# Mutations in a nanobody designed against an ArsR family transcriptional regulator

Target, the ArsR family transcriptional regulator: MIVVPDKTMKLKYSIIGAGSRILKELDTPQTVSSLWEKVRHSDEVGTFDKYVLILDFLYALGLIEFKEGLLKKVNKNDKEGQMR

Starting nanobody, numbered sequentially rather than by an antibody scheme: EVQLVESGGGLVQPGGSLRLSCAASGFTISSATMAWFRQAPGKEREFVAESGTGRSPYYGASVVGRFTMSRDDSKNTVYLQMNSLRAEDTAVYYCAALKPRPGTLFTLYWGQGTLVTVSS

Backbone model:
Amino acid sequence: MIVVPDKTMKLKYSIIGAGSRILKELDTPQTVSSLWEKVRHSDEVGTFDKYVLILDFLYALGLIEFKEGLLKKVNKNDKEGQMR
Amino acid sequence: EVQLVESGGGLVQPGGSLRLSCAASGFTISSATMAWFRQAPGKEREFVAESGTGRSPYYGASVVGRFTMSRDDSKNTVYLQMNSLRAEDTAVYYCAALKPRPGTLFTLYWGQGTLVTVSS
Repeated sequence: MIVVPDKTMKLKYSIIGAGSRILKELDTPQTVSSLWEKVRHSDEVGTFDKYVLILDFLYALGLIEFKEGLLKKVNKNDKEGQMR
Repeated sequence: EVQLVESGGGLVQPGGSLRLSCAASGFTISSATMAWFRQAPGKEREFVAESGTGRSPYYGASVVGRFTMSRDDSKNTVYLQMNSLRAEDTAVYYCAALKPRPGTLFTLYWGQGTLVTVSS
């Protein structure tokens, strides 16, 4: 658990909120850039660098995957146990 | 070590054309998603074009129909052909690579950028 000064808490909160928005827009498999164009105007996503950080966070949680150049949601039954 | 080196930037008149190159080293571009971004003064980086393995390039709305991205795997280089240039295309253009890695989604690499100035 990372509980540090306000700056870190704001970043963690923003990543969780932005992650939910990204998952909502990832309704079909699509390229990193296509999804970026859908979410880049969100205040919580901000920059492309932050967007990539959020994608890594979602991947670490087992919620998305990147295969053959496409991002896609992980169905909970299809990827159970890949969170190592 | 992964490196991306952009070249081809310069001063050009509105309506003109430029071709940008991005030479990659330390990895094979066929194993990565390659992209172009740009950053105008005082703005955040804007997506320009993406080329993934086995897929047609994808373009940002502001450049679709005017810019063409291509790859030359034998030279490990990607290109951005920019036609019908406008003043609003003035920016530093960056090459980017999204290289898949075990244990993470991918690693993002940026080049140093090349300046394109469109001015009459």

All structures and effects on binding described here come from computational prediction, not from measurement.

## Trial 1: p.Tyr58Gln/p.Phe106Leu

Nanobody Tyr58, in CDR2, rests against target Ser33 and Ser34, while Phe106, in CDR3, meets the hydrophobic Val32, Val52, Leu55 and Phe66. Changing both is computed to be favorable, and the variant becomes the current lead. Gln58 hydrogen-bonds to target Thr31. Leu106 retains Phe66 and forms a backbone hydrogen bond to Asp56, while nanobody Leu98 gains target Phe48 and Val52. The benefit cannot be assigned to either mutation alone.

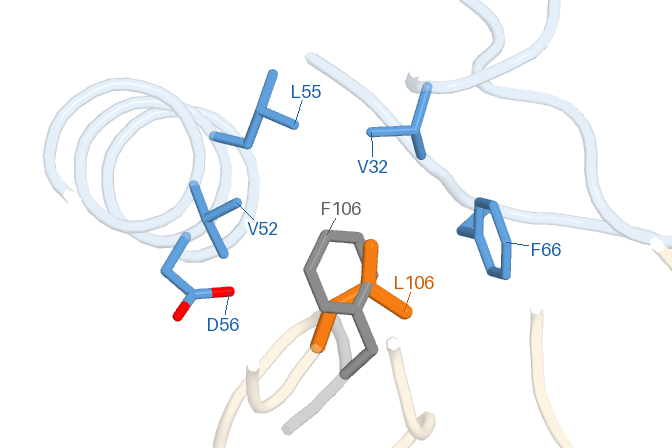
The p.Phe106Leu site with target Val32, Val52, Leu55, Asp56 and Phe66, showing the old side chain in gray, the new in orange and target residues in blue. In every panel, a dashed line is a polar contact in that particular model; some don't hold up in repeat predictions, and the text doesn't count them.

## Trial 2: p.Leu98Val

Leu98 in CDR3 touches target Val32, Phe48 and Val52, all on helices. Shortening it is computed to be strongly unfavorable, and no reliable binding mode emerges. Valine is also hydrophobic, so the likely problem is its shorter reach or its branching near the backbone.

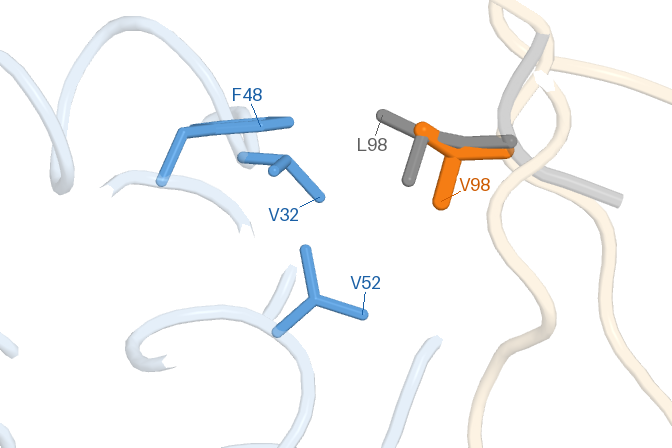
The p.Leu98Val site with target Val32, Phe48 and Val52.

## Trial 3: p.Arg55Trp/p.Leu105Ala

Arg55 in CDR2 hydrogen-bonds to the backbone of target Glu68 and contacts Gly69 and Leu70. Leu105 in CDR3 lies against target Leu55, Asp56, Tyr59 and Phe66, with a backbone hydrogen bond to Asp56. The pair is computed to be highly unfavorable, leaving the complex uncertain. Losing either the arginine's hydrogen bond or the leucine's nonpolar surface could be responsible.

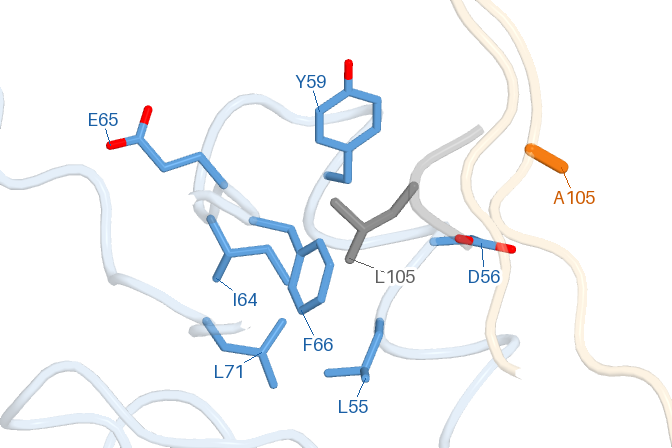
The p.Leu105Ala variant laid onto the earlier design's pose, near target Leu55, Asp56, Tyr59 and Phe66.

## Trial 4: p.Leu105Phe/p.Leu108Arg

This trial enlarges Leu105, beside target Leu55 and Tyr59, and puts a charge in place of CDR3 Leu108, which covers target Phe48, Asp49 and Val52. The computed effect is strongly unfavorable, with no dependable placement of the nanobody. Arginine could in principle pair with Asp49, but it may suit the neighboring hydrophobic residues poorly.

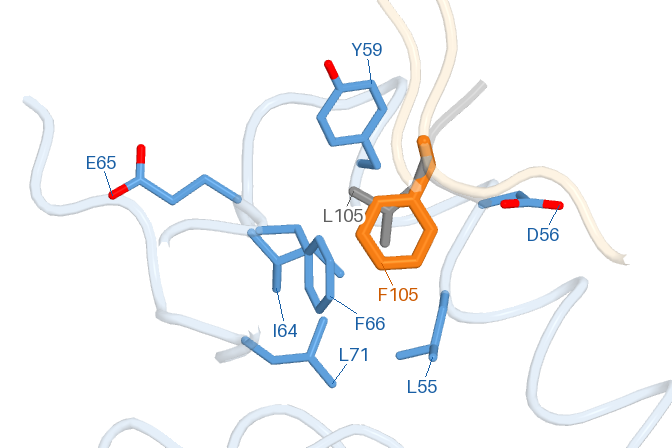
The p.Leu105Phe site in the double mutant, with target Leu55, Asp56, Tyr59 and Phe66.

## Trial 5: p.Leu105Phe

Here Leu105, which touches target Leu55, Asp56, Tyr59 and Phe66, changes alone. The mutation is computed to be unfavorable. The ring additionally reaches the target's strand residues Ile64 and Leu71, but the backbone hydrogen bond to Asp56 disappears, perhaps because the extra bulk shifts the loop. The steeper loss in trial 4 suggests that Arg108 adds a penalty of its own.

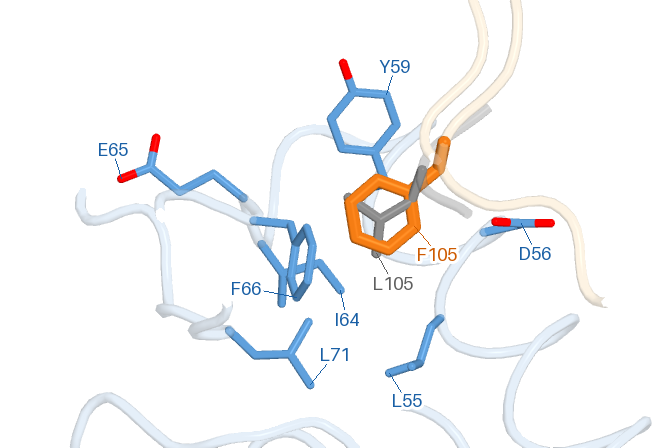
The p.Leu105Phe site with target Leu55, Asp56, Tyr59, Ile64, Phe66 and Leu71.

## Trial 6: p.Leu105Ile/p.Leu108Phe

Leu105, against target Leu55 and Tyr59, and Leu108, against Phe48 and Val52, are both exchanged for other hydrophobic residues. Together the mutations are computed to be highly unfavorable, and the binding mode is unresolved. Shape evidently matters as well as hydrophobicity at one or both positions.

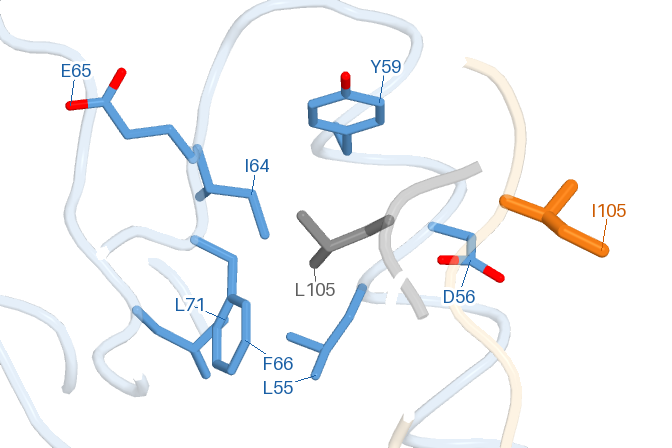
The p.Leu105Ile variant laid onto the earlier design's pose, near target Leu55, Tyr59 and Phe66.

## Trial 7: p.Thr104Ala/p.Leu108Pro

Thr104 in CDR3 hydrogen-bonds to target Asp56, and Leu108 contacts Phe48, Asp49 and Val52. Their replacement is computed to be strongly unfavorable and yields no trustworthy complex. Alanine lacks the hydroxyl, while proline has less reach and constrains the backbone; either could disturb the loop.

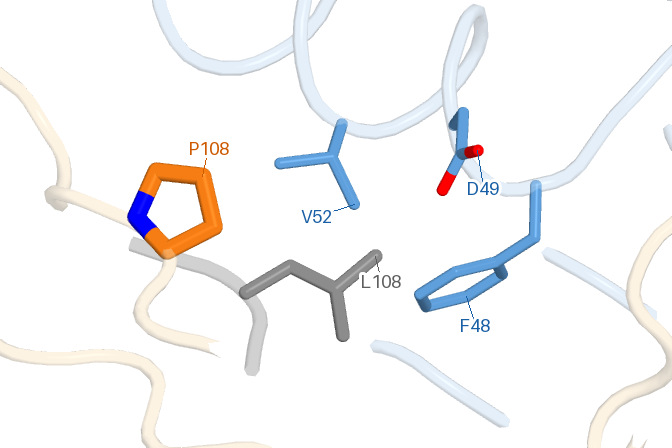
The p.Leu108Pro site with target Phe48, Asp49 and Val52.

## Trial 8: p.Gly52Tyr

Gly52 in CDR2 has no persistent contact with the target. Introducing tyrosine is computed to be favorable, and this variant becomes the current lead. The ring lies against the target's loop residues Glu68 and Gly69, and nanobody Leu105 gains target Ile64 and Glu65. Tyrosine probably fills unused space, with its flat face suited to the exposed backbone around Gly69.

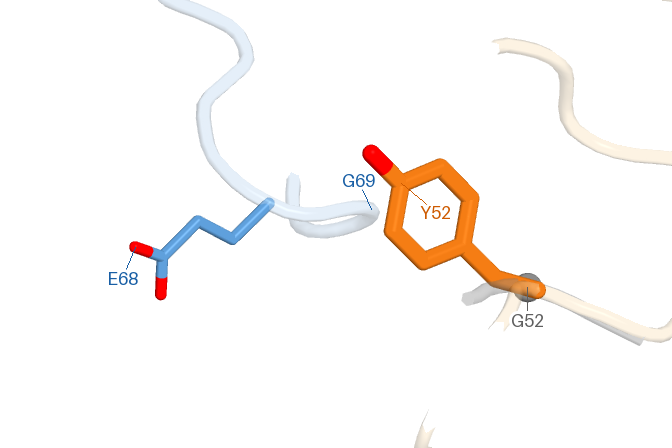
The p.Gly52Tyr site with target Glu68 and Gly69.

## Trial 9: p.Arg55Met/p.Leu98His

Nanobody Arg55 hydrogen-bonds to the backbone of target Glu68 and touches Leu70, while Leu98 meets Val32, Phe48 and Val52. The computed result of changing both is highly unfavorable, without a reliable pose. Methionine cannot donate that hydrogen bond, and histidine brings polarity to a nonpolar patch, but their effects cannot be separated.

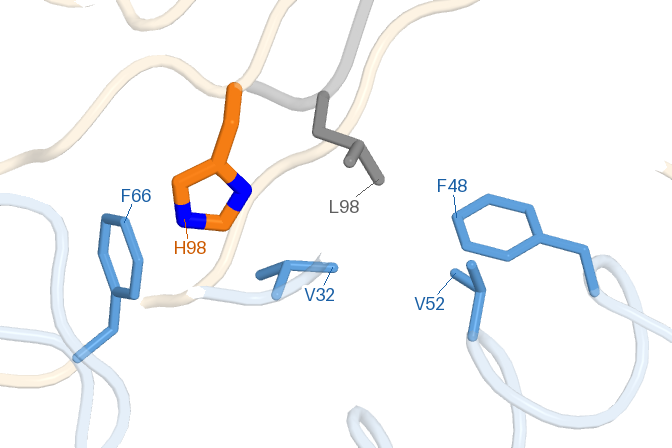
The p.Leu98His site with target Val32, Phe48, Val52 and Phe66.

## Trial 10: p.Gln58Tyr

Gln58, now hydrogen-bonded to target Thr31 and Ser33, reverts to the starting residue. The change is computed to be neutral, so the current lead keeps glutamine. Tyr58 returns to target Ser33 and Ser34, and nanobody Glu50 picks up a hydrogen bond to Thr31, which may compensate. This hints that Leu106 matters more to the gain in trial 1, although the background now differs.

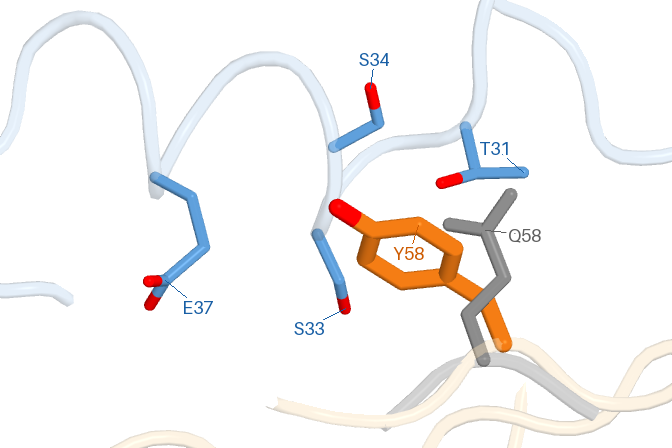
The p.Gln58Tyr site with target Thr31, Ser33, Ser34 and Glu37.

## Trial 11: p.Leu105Trp

In the current lead, Leu105 touches target Leu55, Tyr59, Ile64, Glu65 and Phe66, and its backbone bonds to Asp56. Tryptophan is computed to be strongly unfavorable. It preserves all these interactions and adds Leu71, so the contacts do not explain the loss. Taken with trial 5, the result suggests that the site accommodates large rings poorly.

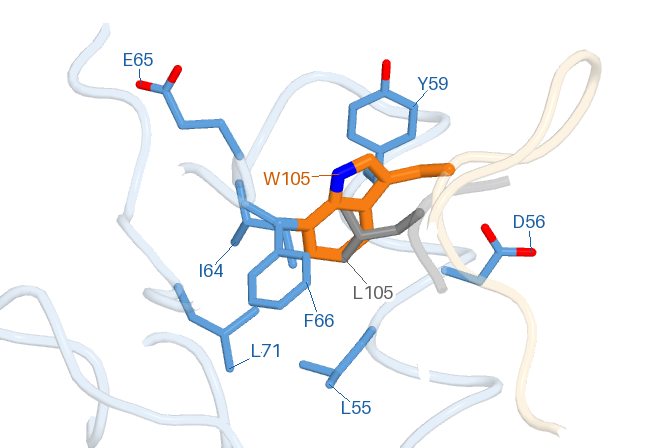
The p.Leu105Trp site with target Leu55, Asp56, Tyr59, Ile64, Phe66 and Leu71.

## Trial 12: p.Tyr52Phe/p.Leu105Gly

Tyr52, against target Glu68 and Gly69, loses its hydroxyl, and Leu105, spanning the target's helix and strand from Leu55 to Phe66, loses its side chain. This combination is computed to be unfavorable. Phe52 keeps the loop contacts, whereas Gly105 only grazes Asp56 and Tyr59. Nanobody Leu98 also trades target Phe48 and Val52 for Phe66. Lost packing at position 105 is a plausible cause, though it is not isolated.

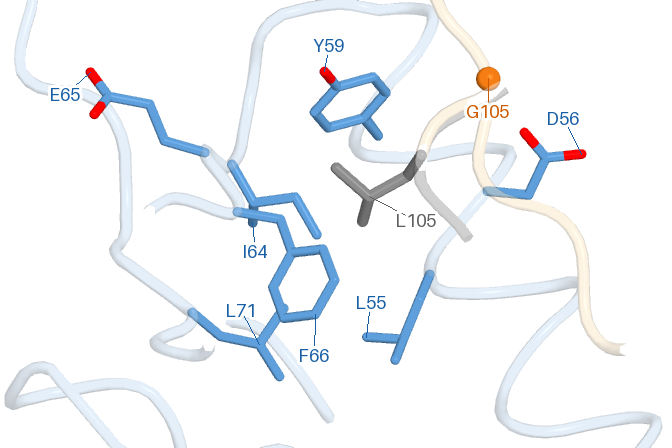
The p.Leu105Gly site with target Leu55, Asp56, Tyr59 and Phe66.

## Trial 13: p.Gly103Gln/p.Leu108Met

Gly103 in CDR3 makes no lasting target contact, whereas Leu108 covers Phe48, Asp49 and Val52. Mutating both is computed to be highly unfavorable. Gln103 finds no stable partner, and Met108 keeps Phe48 and Val52 but not Asp49. Nanobody Leu98 leaves target Phe48 and Val52, and Leu105 leaves Leu55, suggesting that one or both mutations reseat CDR3.

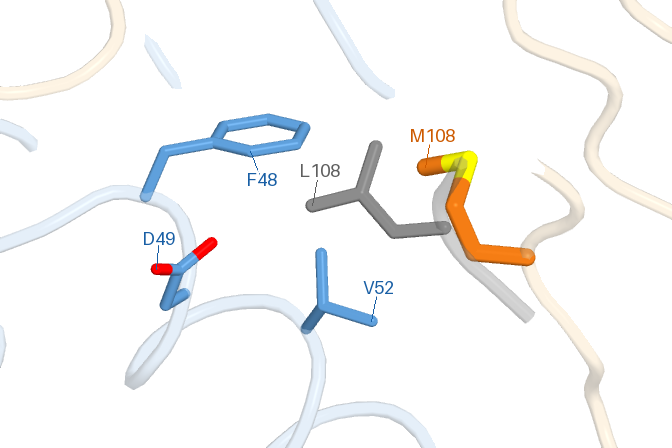
The p.Leu108Met site with target Phe48, Asp49 and Val52.

## Trial 14: p.Thr33Ile/p.Leu106Phe

Thr33 in CDR1 only brushes target Phe66, which Leu106 also contacts. The two mutations are computed to be favorable, and both pass into the current lead. Ile33 packs against Val32 and Phe66, while Phe106 meets Val32, Phe66 and Leu71 and bonds to Asp56 through its backbone. Fuller hydrophobic coverage may outweigh the hydrogen bonds that nanobody Arg55 and Gln58 lose. Since trial 1 improves while removing Phe106, its value may depend on its neighbors.

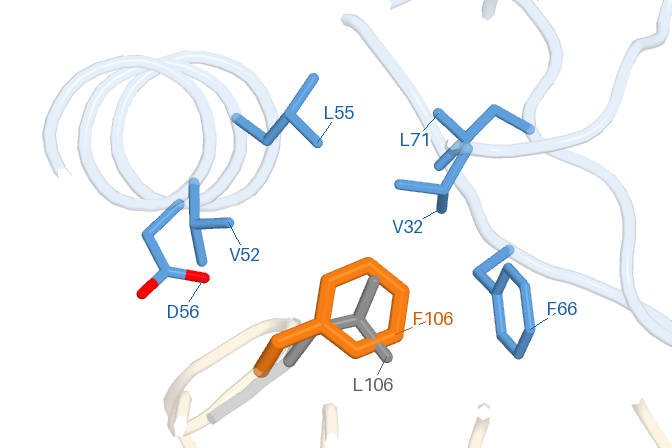
The p.Leu106Phe site with target Val32, Asp56, Phe66 and Leu71.

## Trial 15: p.Phe106His

Nanobody Phe106 sits among target Val32, Phe66 and Leu71. A histidine here is computed to be strongly unfavorable, and the complex can no longer be modelled with confidence. Its smaller, polar ring would probably be costly to bury among side chains that offer no hydrogen-bonding partner.

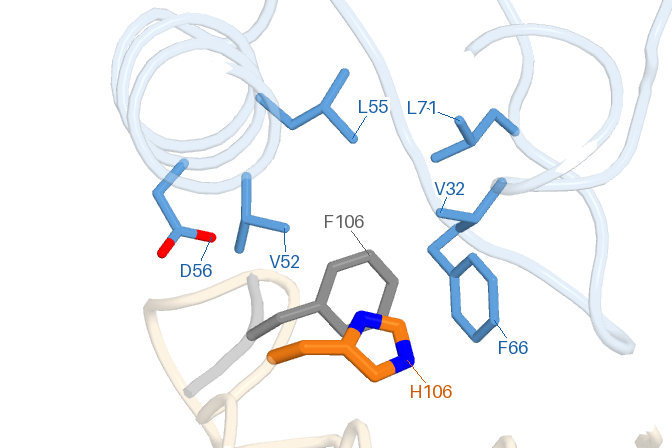
The p.Phe106His site with target Val32, Phe66 and Leu71.

## Trial 16: p.Tyr52Ile

Nanobody Tyr52 now contacts target Phe66 as well as Glu68 and Gly69. The computed effect of isoleucine is unfavorable. It touches Thr31 and Gly69 but loses Phe66 and Glu68, and new hydrogen bonds from nanobody Glu50 and Gln58 do not make up the difference. A branched side chain seems unable to span the strand and loop as the ring does.

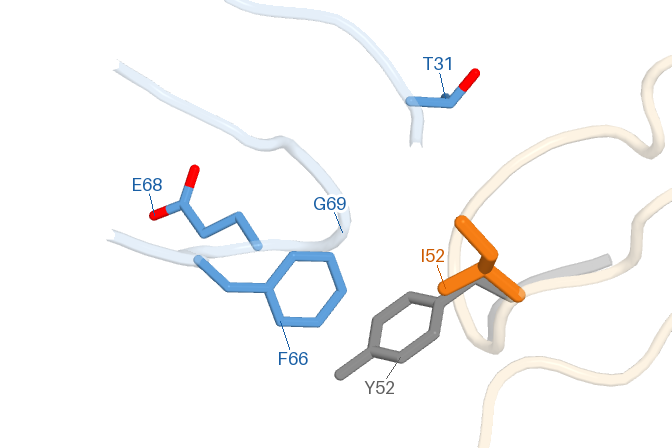
The p.Tyr52Ile site with target Thr31, Phe66, Glu68 and Gly69.

## Trial 17: p.Ile33Val/p.Tyr52Leu

Nanobody Ile33 touches target Val32 and Phe66, and Tyr52 extends across Phe66, Glu68 and Gly69. Shrinking both is computed to be highly unfavorable. Val33 retains only Phe66, and Leu52 only Gly69. Thinner packing around the target's Phe66 is a likely cause, though each mutation's share is unknown.

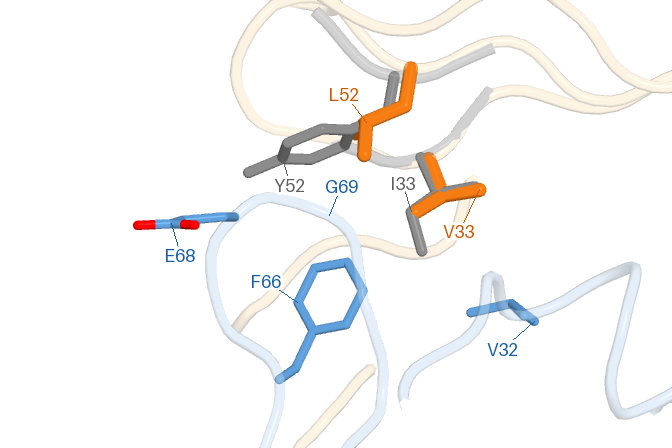
The p.Ile33Val/p.Tyr52Leu sites with target Val32, Phe66, Glu68 and Gly69.

## Trial 18: p.Phe106Glu

Glutamate replaces Phe106, whose ring meets target Val32, Phe66 and Leu71 and whose backbone bonds to Asp56. The mutation is computed to be strongly unfavorable, with no credible binding mode. As with histidine, polarity probably suits this site poorly, and the negative charge may also repel Asp56.

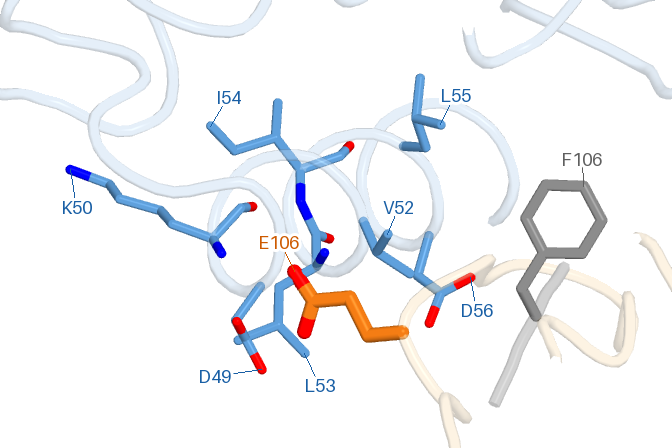
The p.Phe106Glu variant laid onto the earlier design's pose, near target Asp49, Val52, Leu55 and Asp56.

## Trial 19: p.Glu50Thr/p.Gly103Asp

Glu50 in CDR2 hydrogen-bonds to both the backbone and side chain of target Ser33, and Gly103 lightly touches Tyr59. This pair is computed to be highly unfavorable. Thr50 keeps only the bond to the side chain, Asp103 has no steady contact, and nanobody Tyr52 loses target Glu68. The missing backbone bond or reduced loop flexibility could each contribute.

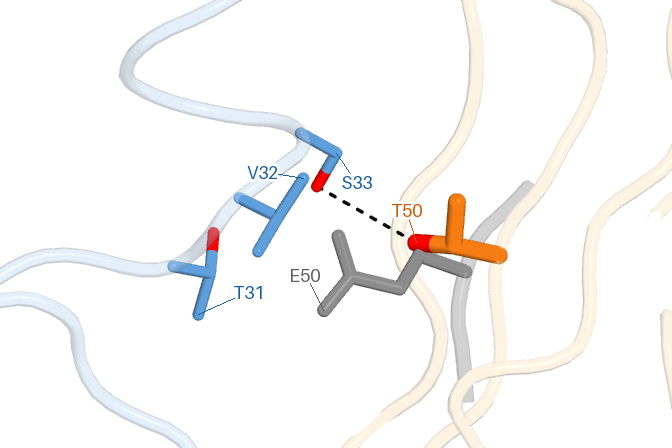
The p.Glu50Thr site with target Thr31, Val32 and Ser33.

## What the target wants from a binder

The best design comes from trial 14 and carries p.Thr33Ile/p.Gly52Tyr/p.Tyr58Gln, with Phe106 restored. Its interface is modelled with confidence, and its predicted binding is far better than that of the starting nanobody.

Final sequence: EVQLVESGGGLVQPGGSLRLSCAASGFTISSAIMAWFRQAPGKEREFVAESYTGRSPQYGASVVGRFTMSRDDSKNTVYLQMNSLRAEDTAVYYCAALKPRPGTLFTLYWGQGTLVTVSS

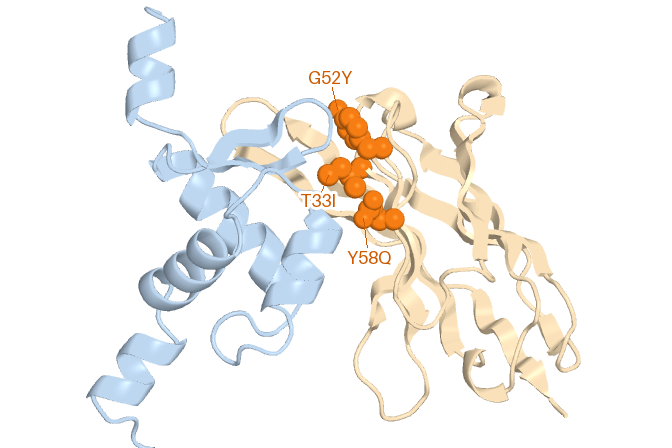
The final complex, with the target in pale blue, the nanobody in pale orange and side chains that differ from the start as orange spheres.

The predictions favor closely fitted hydrophobic side chains across the target's helices and strands. Nanobody Leu98 and Leu108 cover target Phe48 and its surroundings, supported by framework Phe37 and Trp110. Leu105 lies against target Leu55 and Tyr59, while Ile33 and Phe106 together cover Val32 and Phe66. Leucine can also serve at 106 in the earlier designs. The backbone at nanobody positions 105 and 106 hydrogen-bonds to target Asp56.

In CDR2, the predictions favor tyrosine at 52, reaching target Phe66, Glu68 and Gly69, and accept glutamine or tyrosine at 58. They also support keeping Glu50 on target Ser33, Arg55 beside Leu70, and Gly103 and Thr104 in CDR3, although these residues are changed only in pairs.

The clearest things to avoid in the nanobody are valine at 98, large rings at 105, polar or charged side chains at 106, arginine at 108 and aliphatic replacements for Tyr52. In these predictions, touching more of the target does not by itself improve a design; side-chain shape and polarity must also suit the site.